Substitutions in a nanobody against a polymerase nucleotidyl transferase domain

The target was a polymerase nucleotidyl transferase domain-containing protein from the Bacteroidota/Chlorobiota group.

Target sequence: MTTKDNILKTLKLNKQKLSKFGIRNVGLFGSYIRDEQSFESDIDLLIDFEPDKENFDNYMAVYDFFENLFKNEKIEVVTKNGLSPYIGSKILNEVQYV

Starting nanobody, numbered sequentially along its chain: QVQLVESGGGLVQAGGSLRLSCAASGSISYILSMGWYRQAPGKQRELVATIPHGGYTYYADSVKGRFTISRDNAKNTVYLQMNSLKPEDTAVYYCRHKIYEDDDFVPYWGQGTQVTVSS

Modelled complex:
């Protein structure tokens, strides 16, 4: 288990590497952004690809990157374009971008 | 209350195939993602594959090209087609759904189903 501040710091430090996967924005949402996490909580990440960079290979690569970056934690990686209208509004209202 | 039930495990010879399924029951508003984890004896539970409601699937390196995850949203059911099975795939396989509840995404786990691959 880690903290909101540690996650956000780690994401900020790796932002240049994330851009190599075609990521223009990454944000944290869910229990960690609300400081409500437990040992069972995921690190919930919202990613937004640059136009023409969103594909299966880049998604797999960035997921693997996050798995290695947070290897003692469970992660969830959702794409901005994969959000449903209702759930998307809930996530976008709380997400904190780095 | 939400319950997840896995099925389709068993004993299979190396090179064989199995299809796991996991159905969710109860009062379910929205499932953000469905996935499969596995735990071999003496090891930590590891992610095998995950499929969000919309977007792309993810597979662990060890199963890429051999396993296929799919979901049936109408039945709140996730499937794992496992082909070209190896003894290293022997584990208890757990399904996991993340479900929207009370402004949170809550993980639910199934009871596990044993997969044993003999050489």
């Amino acid at each position: 288990m880690t903290t909101k501040d540690n996650i956000l710091k780690t994401l900020k430090l790796n932002k240049q590497k994330l851009s190599k996967f075609g990521i223009r924005n990454v944000g944290l949402f869910g229990s960690y952004i609300r400081d409500e996490q437990s040992f069972e909580s995921d690190i919930d990440l919202l990613i937004d690809f640059e136009p023409d960079k969103e594909n299966f290979d880049n998604y797999m690569a960035v997921y693997d990157f996050f798995e290695n970056l947070f290897k003692n934690e469970k992660i969830e990686v959702v794409t901005k374009n994969g959000l449903s209208p209702y759930i998307g509004s809930k996530i976008l209202n709380e997400v904190q971008y780095v | 209350q939400v319950q997840l039930v896995e099925s389709g495990g068993g004993l299979v010879q190396a090179g064989g195939s199995l299809r796991l399924s996991c159905a969710a029951s109860g009062s379910i508003s929205y499932i953000l993602s469905m996935g499969w984890y596995r735990q071999a004896p003496g090891k930590q539970r590891e992610l095998v594959a995950t499929i969000p409601h919309g977007g792309y699937t993810y597979y662990a390196d060890s199963v890429k090209g051999r396993f296929t995850i799919s979901r049936d949203n109408a039945k709140n059911t996730v499937y794992l087609q496992m082909n070209s099975l190896k003894p290293e795939d022997t584990a208890v396989y757990y399904c996991r759904h993340k479900i929207y509840e009370d402004d949170d995404f809550v993980p639910y786990w199934g009871q596990g189903t044993q997969v044993t691959v003999s050489s």

Every structure and every effect on binding described here came from computation, not from experiment.

We begin with Asp103Tyr in the binder's CDR3, following which the target was predicted to be bound about as well as by the parent, meaning the best design so far. The aspartate had only grazed the target's Arg34 and Lys90, and tyrosine merely brushed Arg34. The ring found little to do, and the starting design remained the parent.

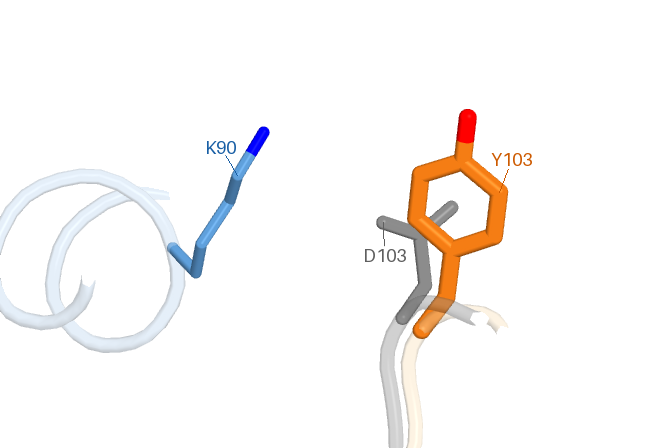
Asp103Tyr near the target's Lys90, with the old side chain in gray, the new one in orange and target residues in blue. The close-ups each come from a single predicted structure, whose polar contacts are dashed; only those that persist from model to model count as bonds in the text.

With Ser33Glu in CDR1 and Phe105Leu in CDR3 applied, predicted binding was greatly reduced. The mutant could not be placed reliably on the target. In the parent, Ser33 hydrogen-bonded to the target's Glu76, and Phe105 lay against its Phe29, Ile87 and Ile91. Charge repulsion or poorer hydrophobic packing could each have contributed.

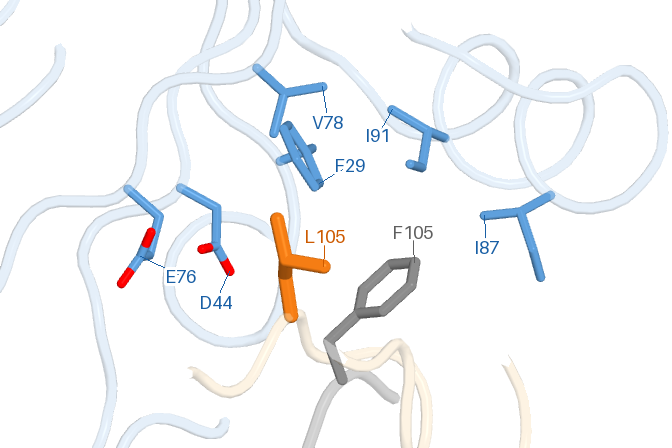
Phe105Leu among the target's Phe29, Ile87, Ile91 and neighbors.

Gly54Arg in CDR2 together with Phe105Val, compared with the parent, was predicted to reduce affinity. The arginine reached the target's Gly82 and Ser84, where glycine had hardly made contact. Valine, however, gave up the phenylalanine's hydrophobic packing, and the binder's Leu32 left the target's Val78. This pair alone could not assign the blame.

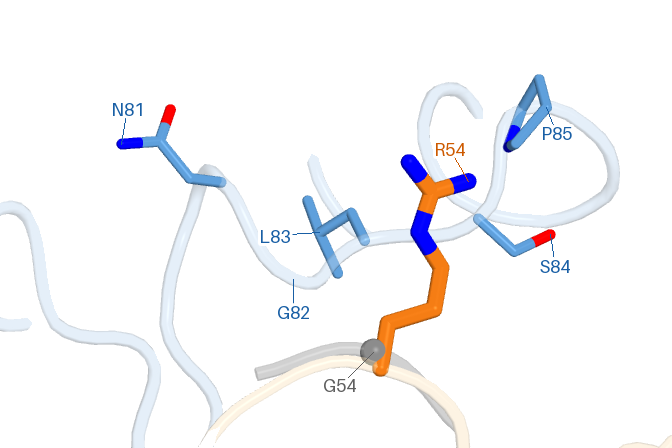
Gly54Arg beside the target's Gly82 and Ser84.

The next mutant was Leu32Arg in CDR1, and its modelled binding was weaker than the parent's. Leucine had rested on the target's Glu76 and Val78, whereas arginine met Phe29 and formed salt bridges with Asp44 and Glu76. Meanwhile the binder's Phe105 lost the target's Phe29 and Ile91, so the charge pairs apparently cost more in packing than they returned.

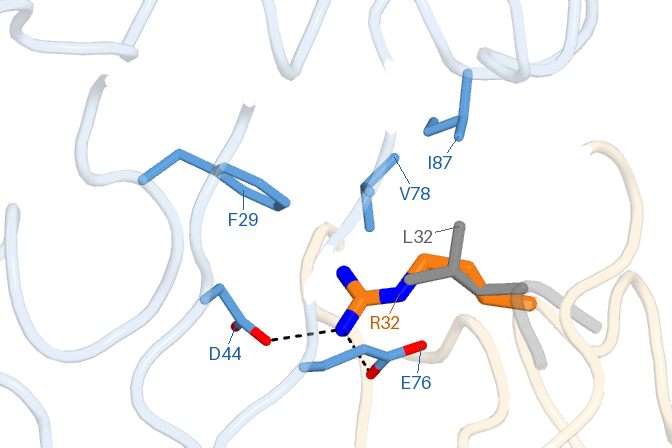
Leu32Arg with the target's Phe29, Asp44, Glu76, Val78 and Ile87.

The binder was then modified through Tyr56Arg in CDR2, and its predicted affinity fell sharply. No trustworthy arrangement of the complex emerged. The tyrosine had lain against the target's Glu54, Asn55, Phe56 and Tyr59 and hydrogen-bonded to the Glu54 backbone. A flexible, charged chain was presumably a poor replacement for a ring in that partly aromatic site.

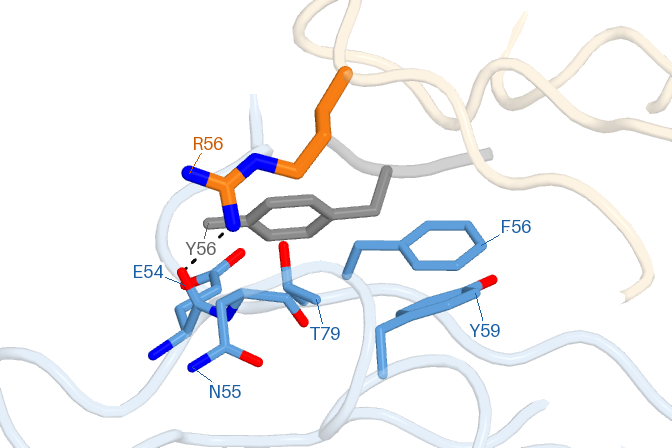
Tyr56Arg by the target's Glu54, Asn55, Phe56 and Tyr59.

Engineered into the parent on its own, Phe105Val loosened predicted binding. The short valine no longer reached the target's Phe29, Ile87 and Ile91, and only skimmed Asp44. That patch seemed to need a large hydrophobic side chain, and this substitution could have accounted for the earlier loss alongside Gly54Arg.

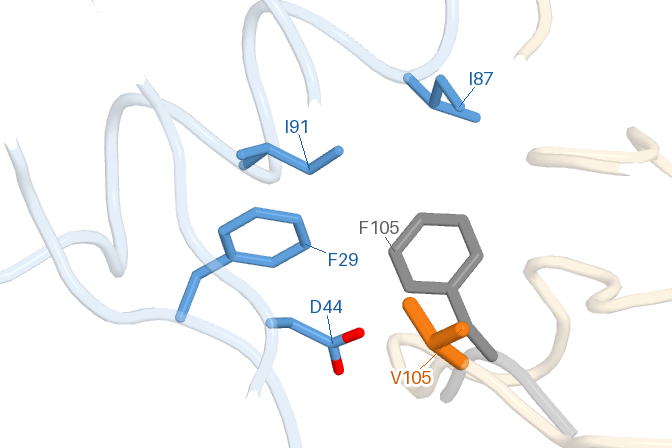
Phe105Val with the target's Phe29, Asp44, Ile87 and Ile91.

Following Asp104Trp in CDR3, the target was expected to be bound less well than by the parent. The aspartate's salt bridge with the target's Arg34 gave way to tryptophan leaning on Glu36. The binder's Asp103 gained a backbone hydrogen bond to Arg34, but this apparently did not replace a polar side chain at 104.

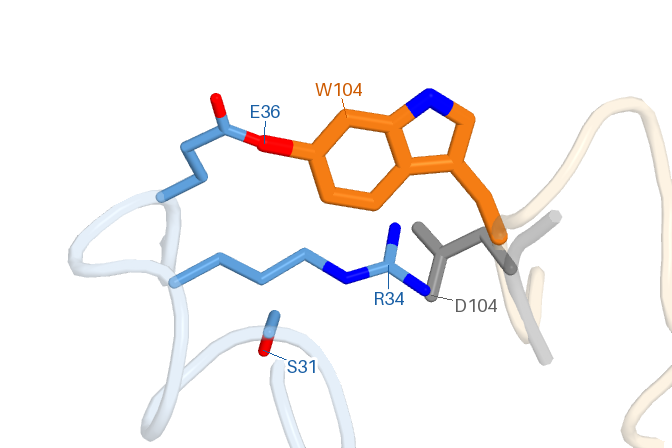
Asp104Trp near the target's Ser31, Arg34 and Glu36.

With Tyr56Phe applied, predicted binding was enhanced, and this mutant became the parent. The ring kept its contacts with the target's Glu54, Asn55, Phe56 and Tyr59, giving up only the backbone hydrogen bond. The contacts did not explain the gain, though burying the hydroxyl may have cost more than its bond repaid.

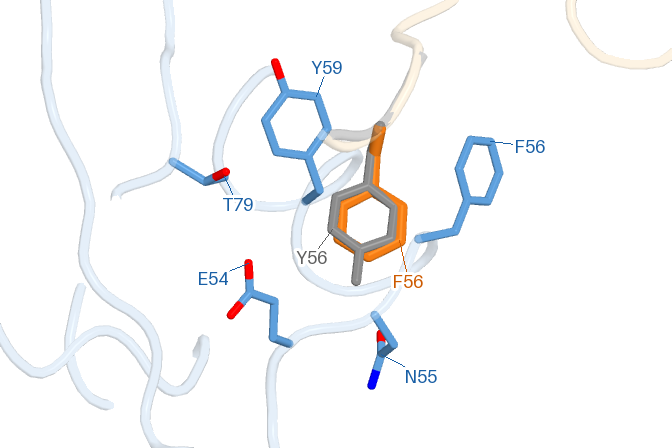
Tyr56Phe against the target's Glu54, Asn55, Phe56 and Tyr59.

Tyr58Arg in CDR2 together with Phe105Tyr was predicted to reduce affinity greatly relative to this parent. Tyr58 had covered the target's Met60, Tyr63 and Asp64, hydrogen-bonding to the last. Arginine made salt bridges with Asp64 and Glu67, while Tyr105 traded the target's Ile87 for Gly30 and a hydrogen bond to Glu94. The binder's Leu32 and Leu47 both lost their packing, suggesting a disturbed fit that either substitution might have caused.

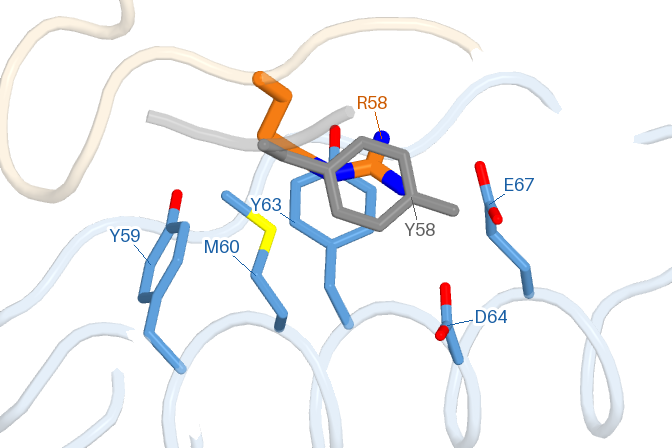
Tyr58Arg with the target's Met60, Tyr63, Asp64 and Glu67.

We then come to the Phe56Leu mutant, whose computed binding was weaker than the parent's. Leucine still met the target's Glu54, Asn55 and Tyr59, but lost the target's own Phe56. Hydrophobicity alone seemed insufficient here, and the reach and flat face of a ring probably mattered.

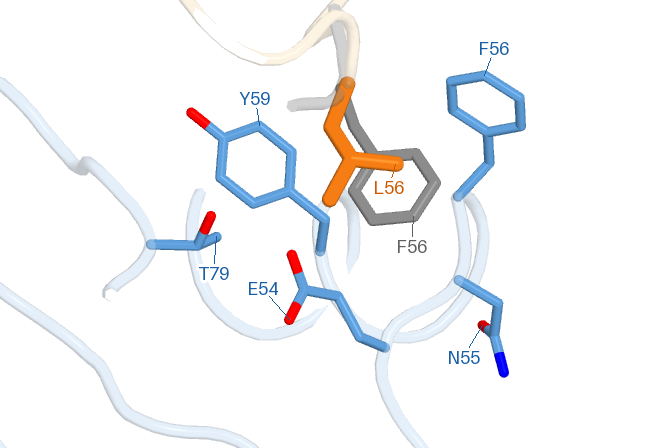
Phe56Leu by the target's Glu54, Asn55, Phe56 and Tyr59.

Through Tyr58Val and the CDR3 substitution Arg96Ala, the binder was changed in two regions, and its predicted affinity dropped steeply. The modelling gave no dependable complex. The pair removed both the ring lying along the target's Met60, Tyr63 and Asp64 and a salt bridge to its Asp42, and the two losses could not be separated.

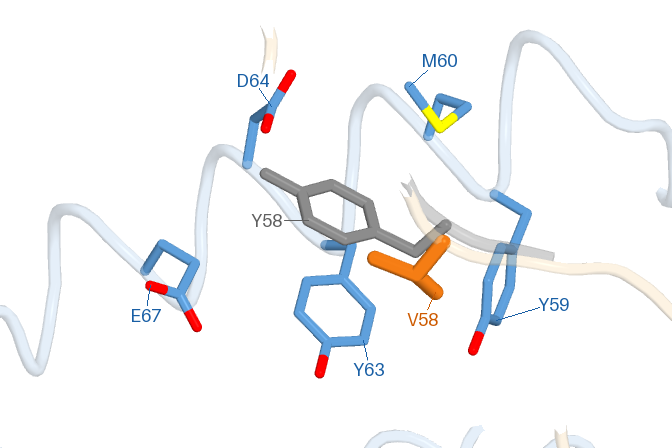
Tyr58Val, overlaid on the parent's pose, near the target's Met60, Tyr63 and Asp64.

Introduced into the parent's CDR3, Lys98Asp loosened predicted binding drastically. Again the binder's position was left uncertain. Lysine had formed salt bridges with the target's Asp42 and Asp44 and lain against Glu76, so an aspartate facing this acidic cluster probably turned attraction into repulsion.

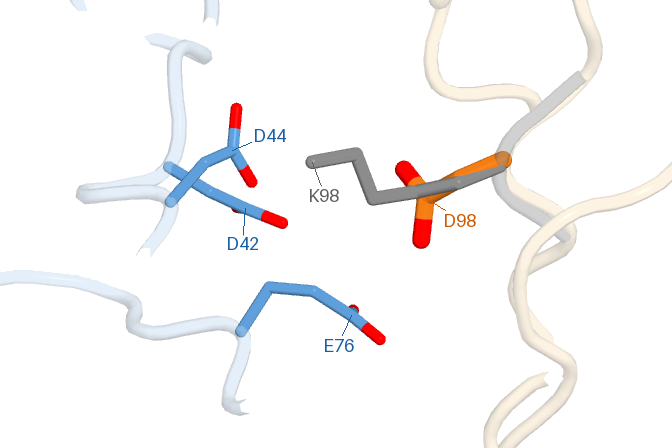
Lys98Asp, overlaid on the parent's pose, facing the target's Asp42, Asp44 and Glu76.

Following Asp103Ser, the target was predicted to be bound better than by the parent, and the substitution was carried forward. Like the aspartate, serine scarcely reached the target's Arg34, so contacts offered no explanation. Tyrosine had also removed the charge without benefit, so perhaps a small, neutral residue simply suited the loop.

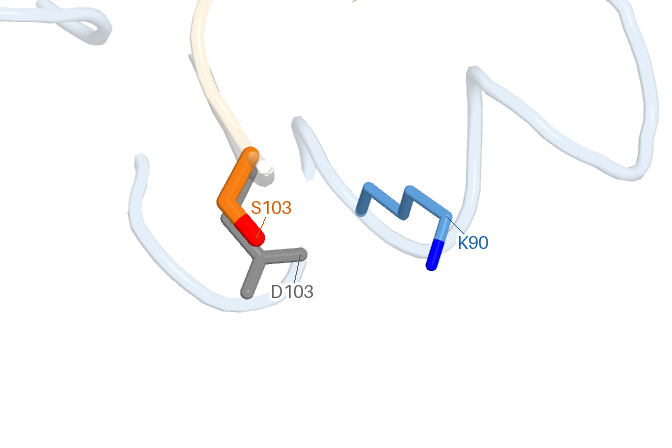
Asp103Ser near the target's Lys90.

With Asp104Asn applied, predicted binding was roughly maintained, and the parent stayed. The salt bridge to the target's Arg34 became a hydrogen bond, and the binder's Ser103 added a backbone bond to the same arginine. Considered alongside the tryptophan mutant, this suggested that a compact polar partner mattered more than the charge.

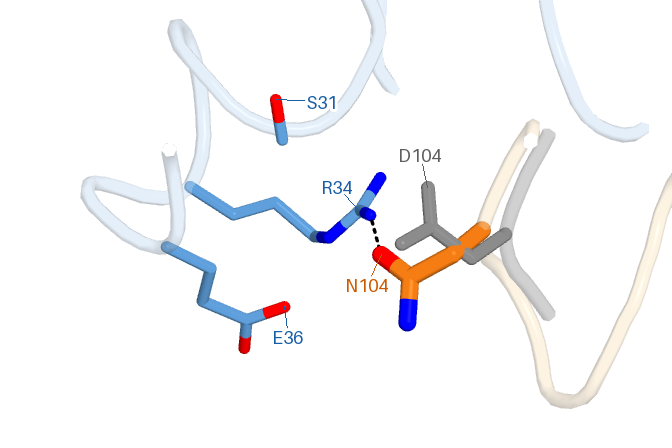
Asp104Asn near the target's Ser31, Arg34 and Glu36.

Phe56Arg with the neighboring Thr57Val, compared with the parent, was predicted to lower affinity greatly. Arginine formed a salt bridge and a backbone hydrogen bond with the target's Glu54, but lost its Asn55 and Phe56. Valine settled against the target's Phe56, which threonine had only grazed. Its effect was not isolated, but the outcome echoed that of Tyr56Arg.

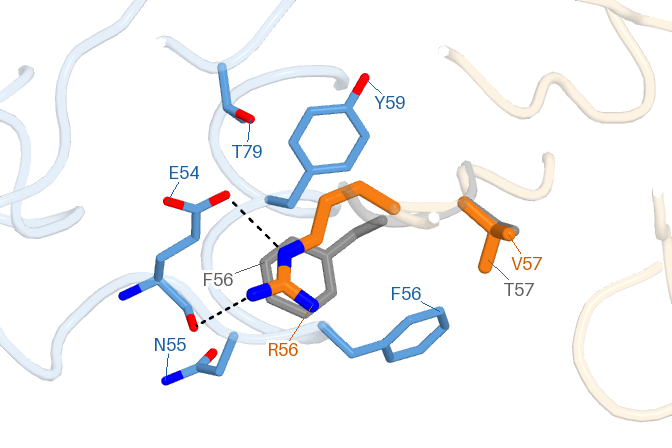
Phe56Arg and Thr57Val by the target's Glu54, Asn55, Phe56 and Tyr59.

Next came Tyr58Arg alone, and its modelled binding was far weaker than the parent's. Arginine again paired with the target's Asp64 and Glu67 and still touched Met60 and Tyr63, but the binder's Leu47 and Thr50 both lost Tyr63. The tyrosine ring probably supported a packed cluster that salt bridges could not replace. This also meant that the earlier pairing had not shown Phe105Tyr to be harmful.

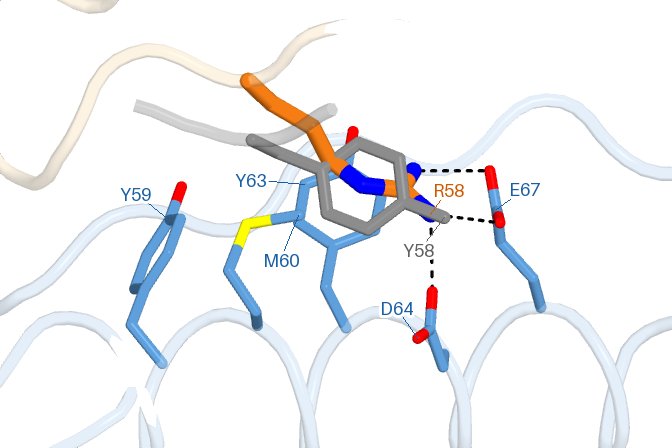
Tyr58Arg with the target's Tyr59, Met60, Tyr63, Asp64 and Glu67.

The binder was next modified through Pro52His in CDR2 and Lys98Arg, and its predicted affinity rose, making this mutant the parent. Proline had hardly reached the target's Tyr59, whereas histidine lay against it and hydrogen-bonded to Thr79. The binder's adjacent His53 gained the target's Gly82 and a bond to the Thr79 backbone. Arginine, with its broad charged tip, kept the salt bridges to the target's Asp42 and Asp44 and added one to Glu76. Either substitution, or both, could have supplied the gain.

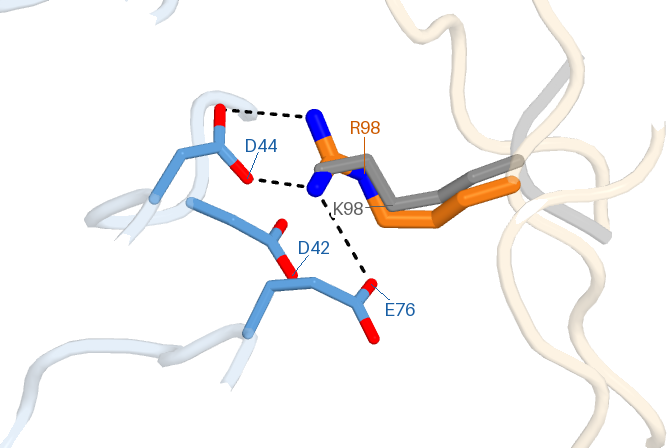
Lys98Arg facing the target's Asp42, Asp44 and Glu76.

Engineered into this parent, His52Ser and Ser103Asp loosened predicted binding. Serine lost the hydrogen bond to the target's Thr79 and most contact with Tyr59, and the binder's His53 let go of Thr79, Gly82 and Leu83. That suggested a role for His52, but the restored aspartate, still at the fringe of the interface, also undid an earlier gain.

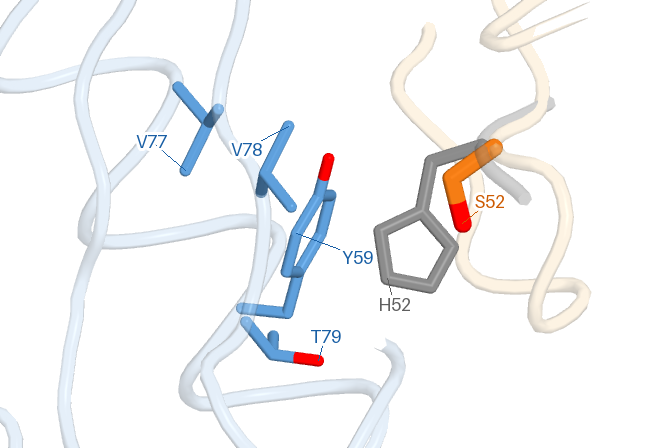
His52Ser near the target's Tyr59, Val77, Val78 and Thr79.

Following Tyr100Val and Asp104Ile, both in CDR3, the target was expected to be bound far less well than by the parent. Tyrosine had spanned the target's Tyr86 and Ile87, but valine reached only Ile87. Isoleucine could not keep the salt bridge to the target's Arg34, and contacts outside CDR3 were lost too. Both substitutions plausibly contributed.

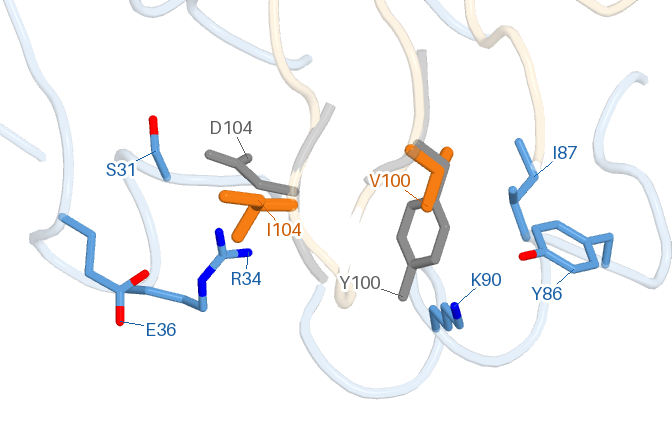
Tyr100Val and Asp104Ile with the target's Arg34, Tyr86, Ile87 and neighbors.

The best design overall therefore carried Pro52His, Tyr56Phe, Lys98Arg and Asp103Ser. It was predicted to bind far better than the starting nanobody, with a confidently modelled interface.

Final sequence: QVQLVESGGGLVQAGGSLRLSCAASGSISYILSMGWYRQAPGKQRELVATIHHGGFTYYADSVKGRFTISRDNAKNTVYLQMNSLKPEDTAVYYCRHRIYEDSDFVPYWGQGTQVTVSS

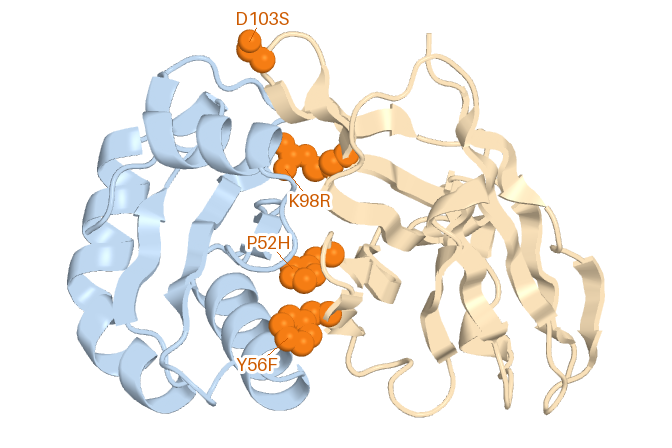
The whole final complex, with the target in pale blue, the binder in pale orange and side chains that differ from the start as orange spheres.

So what did this target want from a binder? The predictions favored aromatic rings at three binder positions: phenylalanine at 56 against the target's Phe56 and Tyr59, tyrosine at 58 against its Tyr63 and Asp64, and phenylalanine at 105 against its Phe29, Ile87 and Ile91. They also favored leucine at 32, beside the target's Val78, and a positive charge at 98, facing its Asp42, Asp44 and Glu76. Position 104 did best with a compact polar partner for the target's Arg34, and 103 with serine. Arg98, His52, Ser33, Arg96 and Tyr100 all made contacts in the best design, although the case for those particular side chains rested on paired substitutions.

The predictions argued against smaller aliphatic residues at 56 and 105, an acid at 98 and a bulky hydrophobe at 104. Above all, they argued against arginine at 32, 56 or 58, where salt bridges to this target's acidic surface did not appear to repay the packing they displaced.